# Side-chain changes in a minibinder against a SiaC family protein

The target was a SiaC family regulatory phosphoprotein domain-containing protein from a Cyclobacteriaceae bacterium.

Target sequence: MENVFIKGTDRTAEIDFDFDKGILSISGRSIPENPTCFYENLESLIISYAKAPQPKTIIKVNLEYFNTSSSKCLVDLFKEFEKIHSSKSEVLVEWYYEQDDEEIKDSGEDYKDIVDIPFEIKLLT

Starting binder: MITMEELKRRYKAGSELALIMILFYRRFPEFADEVLEEVENGDYTEEEAIELAEEYAEEYKRKYYQ

Here is the predicted structure of the unmutated complex.
Amino acid sequence: MENVFIKGTDRTAEIDFDFDKGILSISGRSIPENPTCFYENLESLIISYAKAPQPKTIIKVNLEYFNTSSSKCLVDLFKEFEKIHSSKSEVLVEWYYEQDDEEIKDSGEDYKDIVDIPFEIKLLT
Amino acid sequence: MITMEELKRRYKAGSELALIMILFYRRFPEFADEVLEEVENGDYTEEEAIELAEEYAEEYKRKYYQ
């Protein structure tokens, strides 16, 4: 599979999926007008990657803001990785937050509690 | 009244409403209790409660990030 880069907008996150390294980066702002359409495409890429994943997979999330519909879509994306964690790949989520952004930090802690993948909640430097 | 532990149980049993409550519960525990009580009493369907919770969460997030 070829690596995928989707440029972010003021409403949609930037996606950088490096299949060779097993690194998915999601950054920017996520308030898509059609969240089902946007995240279904990413989910399809994840499903394709999951057929032959790298031994280690890192999901880097660096969102300044995301709406509730994006929150639900992120759970679905994490659950696709949950399916391969330990069995086919060692999956880690790196959840980044800016200093003083307790809402983003707390959101990462919430995901950590509800999905069975290791999360590292990291301050952006 | 409702605890995060109970919300997680309901989520794992398939409740989408519970997922929404988990994602912002620590900020609005009284809201979660009110919405779930309305569903238990039959005043709202679970689908109606999900719509209300999503709208409230969106308003909160917008105010927080202003």

All structures and effects on binding reported here came from computation, not experiment.

## R27->E + K61->F

Predicted binding under R27->E + K61->F was preserved, and the starting binder remained the template. Binder R27 had formed a salt bridge with target E103, while K61 had packed against target Y65 and hydrogen-bonded to the F66 backbone. In a shifted pose, E27 hydrogen-bonded to target Y65 and T68, and F61 lay against target I31, P32 and E33. The new contacts may have offset the lost ones.

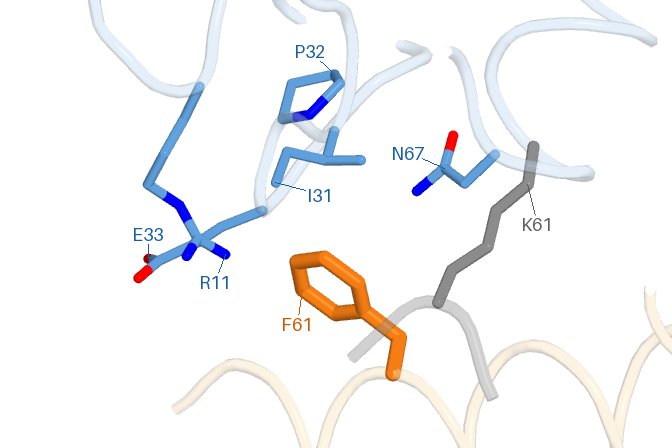
K61->F near target R11, I31, P32, E33 and N67, with the old binder laid onto the new pose (old side chain gray, new orange, target blue). Dashes in these pictures mark polar contacts in a single prediction; some don't hold up in repeat predictions, and the text doesn't count them.

## E16->D + I20->L

According to the prediction, E16->D + I20->L made the binder no better or worse at holding the target. Both original residues, on helix 2, had met target K72: E16 through a salt bridge and I20 through packing. The changes conserved charge and hydrophobicity, but the pose was too uncertain to show whether those contacts survived.

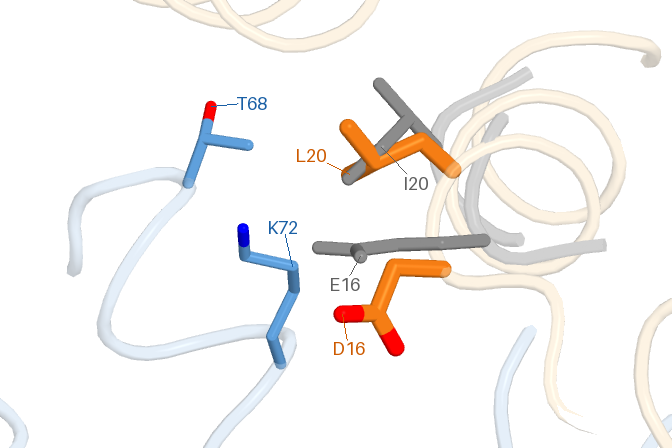
E16->D and I20->L beside target T68 and K72.

## R26->L + E58->N

Carrying R26->L + E58->N, the binder was predicted to bind less well than the template. Binder R26 had paired with target D110 and packed against D106, and E58 had hydrogen-bonded to target T68. No reliable pose emerged. Leucine cannot balance an acidic surface, a plausible cost, although E58 changed too.

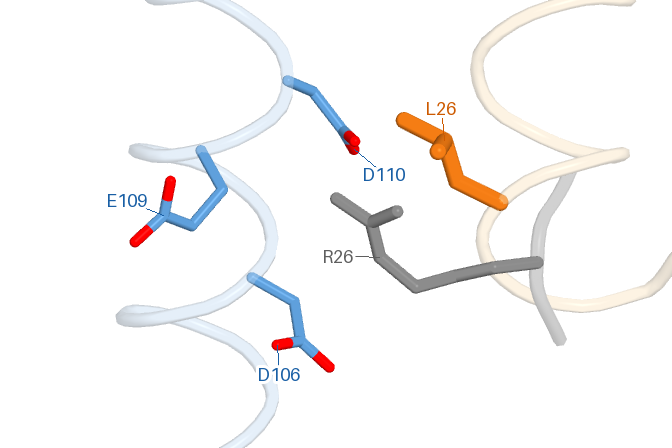
R26->L near target D106, E109 and D110, with the variant laid onto the earlier pose.

## R27->K + K61->W

R27->K + K61->W left computed binding flat against the template. Binder K27 kept the salt bridge to target E103, as another long cation could. W61 packed against target Y65 and N67 but gave up the F66 backbone hydrogen bond, and binder E58 lost its bonds to target T68. A new salt bridge between binder K12 and target D116 may have compensated.

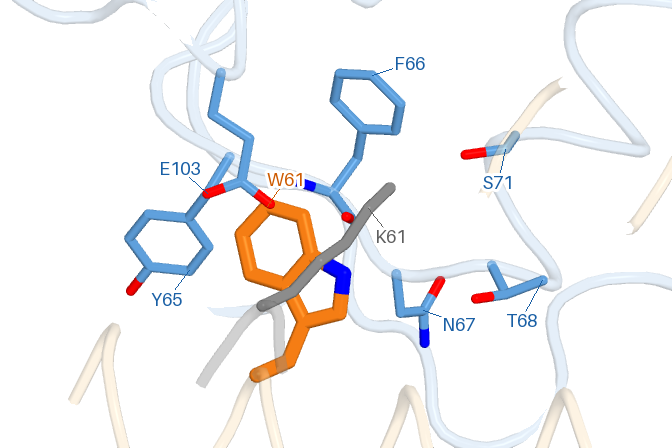
K61->W among target Y65, F66, N67, T68, S71 and E103.

## I20->Y + E58->R

Modelled binding held steady under I20->Y + E58->R. Binder Y20 packed against target K72 as isoleucine had, whereas R58 found no lasting partner in place of target N67 and T68. The pose moved, and helix 4 lost further contacts while helix 1 gained some, including binder Y11 against target I114. Support seemed to have been redistributed.

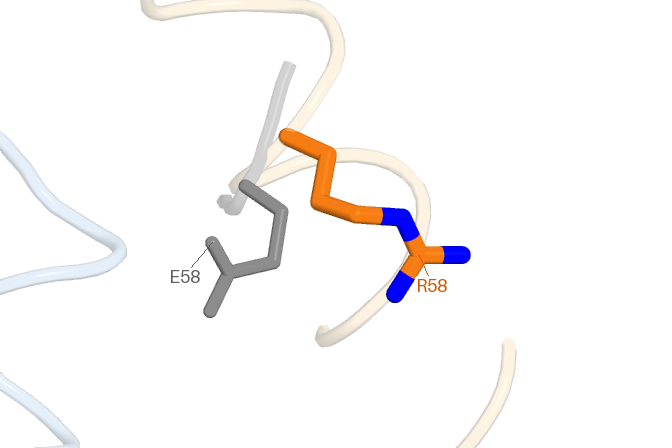
E58->R, with the old binder laid onto the new pose and no target residue near enough to draw.

## K8->G + Y60->E

The prediction rated K8->G + Y60->E level with the template. Glycine removed the salt bridge from helix 1 to target D113. Binder Y60 had only grazed target E103, but in a shifted pose E60 hydrogen-bonded to target Y65 and T68. As with E27 earlier, a carboxylate had found these hydrogen-bond donors without a net gain.

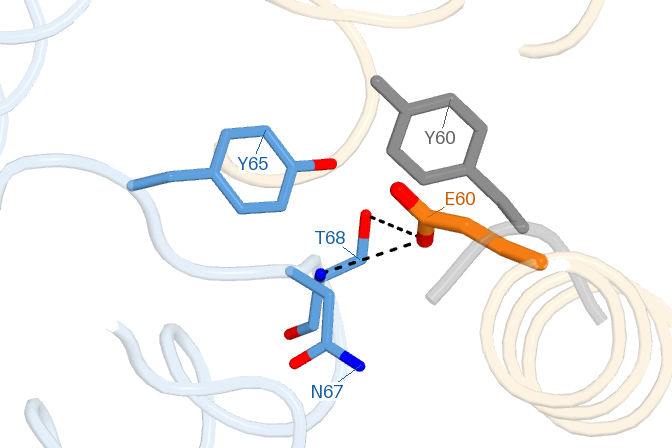
Y60->E near target Y65, N67 and T68, with the old binder laid onto the new pose.

## R26->D + R27->L

With R26->D + R27->L, the binder was impaired in predicted binding. The arginines had formed salt bridges with target D110 and E103, respectively. The new pose was unresolved, but removing both positive charges and adding a negative one probably suited this acidic target helix poorly.

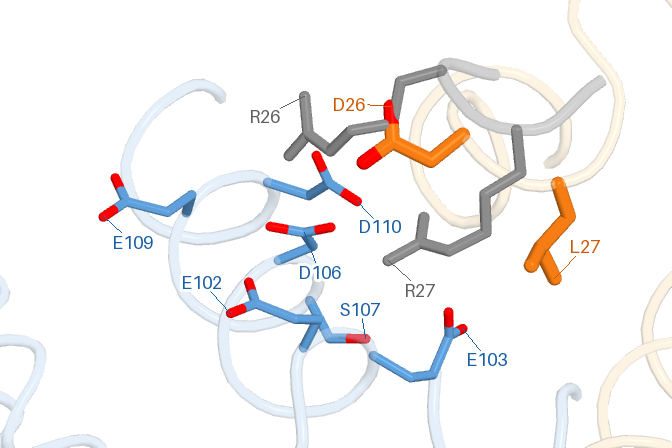
R26->D and R27->L near target E102, E103, D106, S107, E109 and D110, with the variant laid onto the earlier pose.

## K61->Y + Y64->H

K61->Y + Y64->H brought no change in computed binding. Binder Y61 packed against target I31 and Y65, without lysine's hydrogen bond to the F66 backbone. Binder Y64 had bonded to the backbone of target E102 and E103, whereas the shorter H64 made no persistent contact. Aromatic packing at position 61 may have made up the difference.

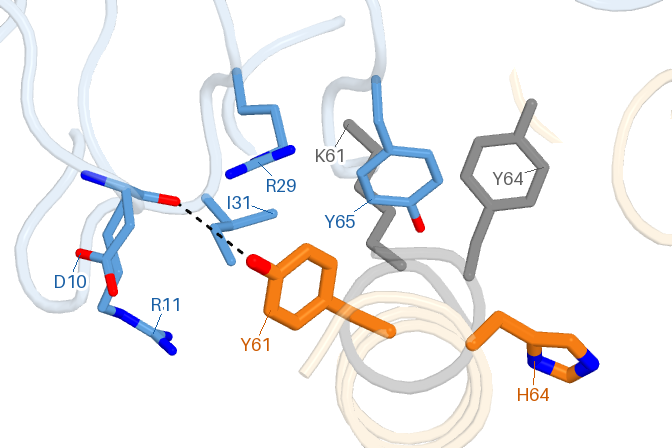
K61->Y and Y64->H near target D10, R11, R29, I31 and Y65, with the old binder laid onto the new pose.

## E58->N + Y64->K

Predicted binding was maintained under E58->N + Y64->K. The changes replaced the helix 4 residues that had hydrogen-bonded to target T68, E102 and E103, and the resulting pose was too doubtful to explain the outcome. Tolerance of N58 here pointed toward R26->L as the likelier cause of the earlier decline.

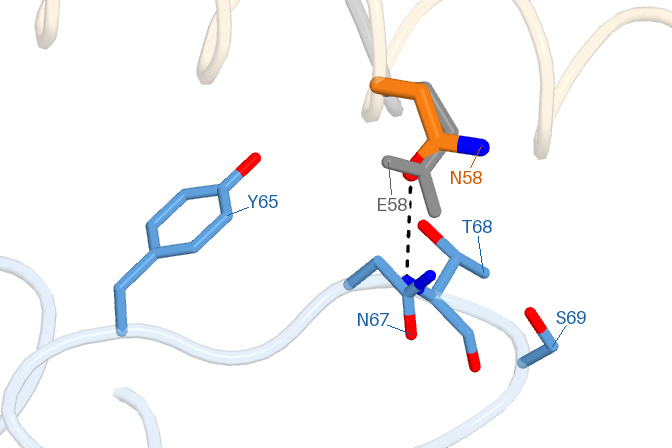
E58->N beside target Y65, N67, T68 and S69.

## L23->F + Y25->K

According to the model, L23->F + Y25->K left the binder holding the target about as well as before. Binder L23 had packed against target S71 and Y111, while Y25 had no stable contact. Phenylalanine kept position 23 hydrophobic, though its fit could not be established.

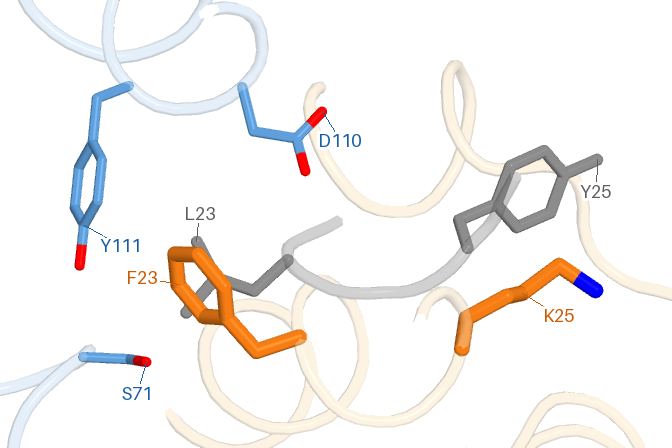
L23->F and Y25->K with target S71, D110 and Y111.

## K12->E + I20->V

Carrying K12->E + I20->V, the binder improved in predicted binding and became the new template. Position 12, on helix 1, had no lasting target contact before or after, and the smaller V20 only brushed target K72. Elsewhere, binder Y11 gained packing against target K79, and R26 a hydrogen bond to the target E109 backbone. The binder may have seated better, but neither change could be credited alone.

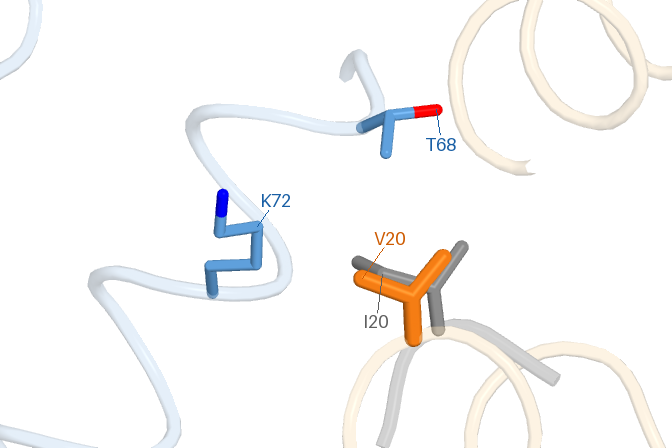
I20->V beside target T68 and K72.

## R27->Y + K61->Q

R27->Y + K61->Q sent computed binding far below the template's. Binder R27 had by now bridged target E103 and D110 and hydrogen-bonded to S107, while K61 still met target Y65 and F66. No dependable pose was found. Losing both cations may have been costly here, although the earlier binder had absorbed their loss by shifting.

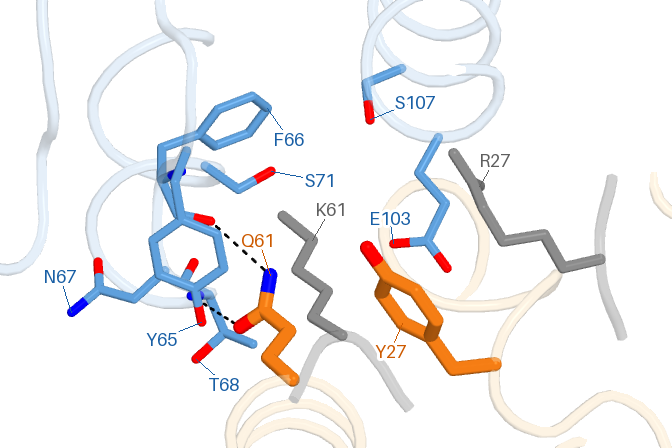
R27->Y and K61->Q among target Y65, F66, N67, T68, S71, E103 and S107.

## E16->N + L23->R

Predicted binding under E16->N + L23->R was severely impaired, and the pose was uncertain. Asparagine lacked the charge behind binder E16's salt bridge with target K72. Arginine put a charge where binder L23 had packed against target S71 and Y111. Either could have been responsible.

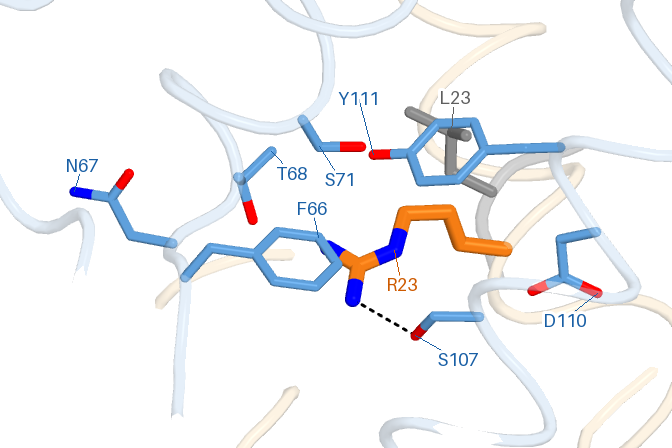
L23->R among target F66, N67, T68, S71, S107, D110 and Y111.

## E16->W + Y64->N

According to the prediction, E16->W + Y64->N made the binder much worse at holding the target. Tryptophan could not form a salt bridge with target K72, and asparagine lacked the ring that had rested against target E103. The pose was unreliable, but since position 64 had tolerated histidine and lysine, the lost acid was the stronger suspect.

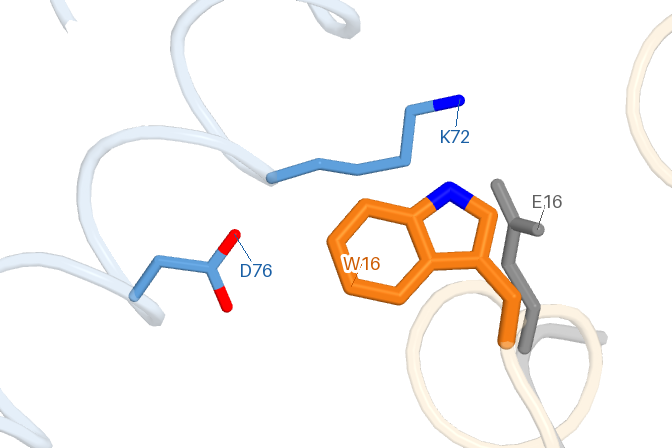
E16->W beside target K72 and D76.

## A32->L + E38->M

With A32->L + E38->M, modelled binding improved, and both changes joined the template. Neither helix 3 position contacted the target consistently, before or after. Binder L23 nevertheless gained packing against target I114, R27 against target D106, and E58 a hydrogen bond to target Y65. The hydrophobic replacements may have acted indirectly through the binder's fold.

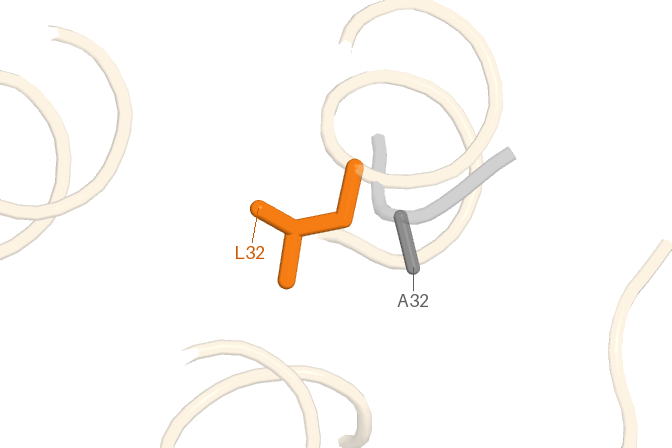
A32->L, with no target residue near enough to draw.

## F24->N + D43->N

F24->N + D43->N raised computed binding far above the template's, and both were carried forward. Binder F24, on helix 2, had packed against target T68, whereas N24 made no sustained contact. Loop position 43 made none in either form. Binder K8 gained packing against target D113 and I114, while L23 and R27 lost some contacts. These exchanges did not explain so large a gain.

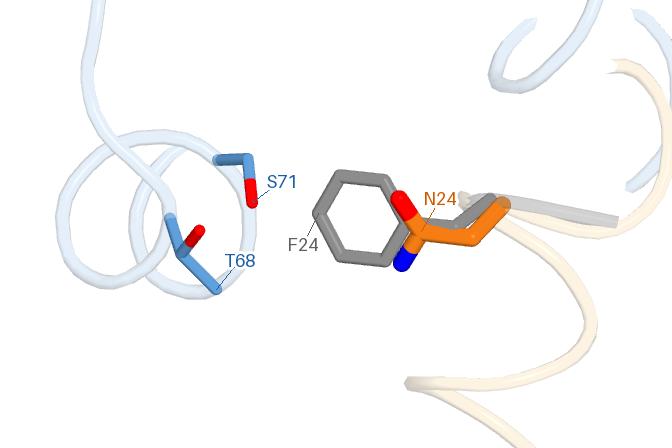
F24->N beside target T68 and S71.

## E16->Y + E58->F

Predicted binding was impaired under E16->Y + E58->F, so the template was kept. Binder Y16 packed against and hydrogen-bonded to target K72, but without a salt bridge. F58 lost glutamate's hydrogen bonds to target T68 and found no substitute. Aromatic rings seemed a poor trade for this pair of carboxylates.

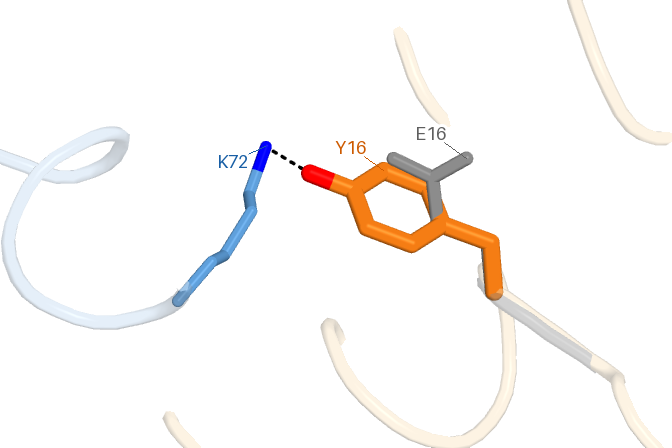
E16->Y beside target K72.

## The final binder

The best design carried K12->E + I20->V + F24->N + A32->L + E38->M + D43->N. Its predicted binding was far better than the starting binder's, with a confidently modelled interface.

Final binder: MITMEELKRRYEAGSELALVMILNYRRFPEFLDEVLEMVENGNYTEEEAIELAEEYAEEYKRKYYQ

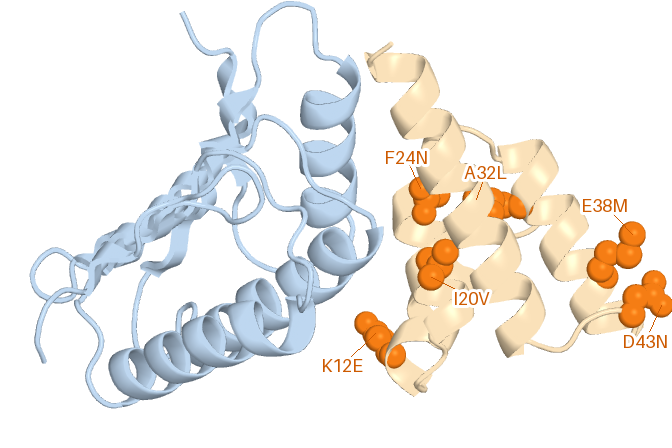
The final complex, with the target pale blue, the binder pale orange and the changed side chains as orange spheres.

## What the predictions favored

The predictions favored long cations at binder positions 26 and 27, facing target E103, D110 and D113, and an acid at position 16 for target K72, which binder E54 also engaged. Hydrophobic residues at binder positions 22 and 23 covered target I114, V75 and Y111, flanked by binder K8 and Y11.

On helix 4, E58 hydrogen-bonded to target T68, while K61, Y64 and Y65 met target Y65, F66 and the stretch from D100 to E103. Positions 58, 61 and 64 tolerated some substitutions, including aromatics at 61, without predicted gain.

Designs fared worse whenever they replaced R26, neutralized E16 or put an uncharged residue at 27, and also with arginine at 23. Those changes are best avoided, although each was tested only in a pair. The predicted gains came from keeping the main contacts while trimming positions 20 and 24 and changing residues away from the interface.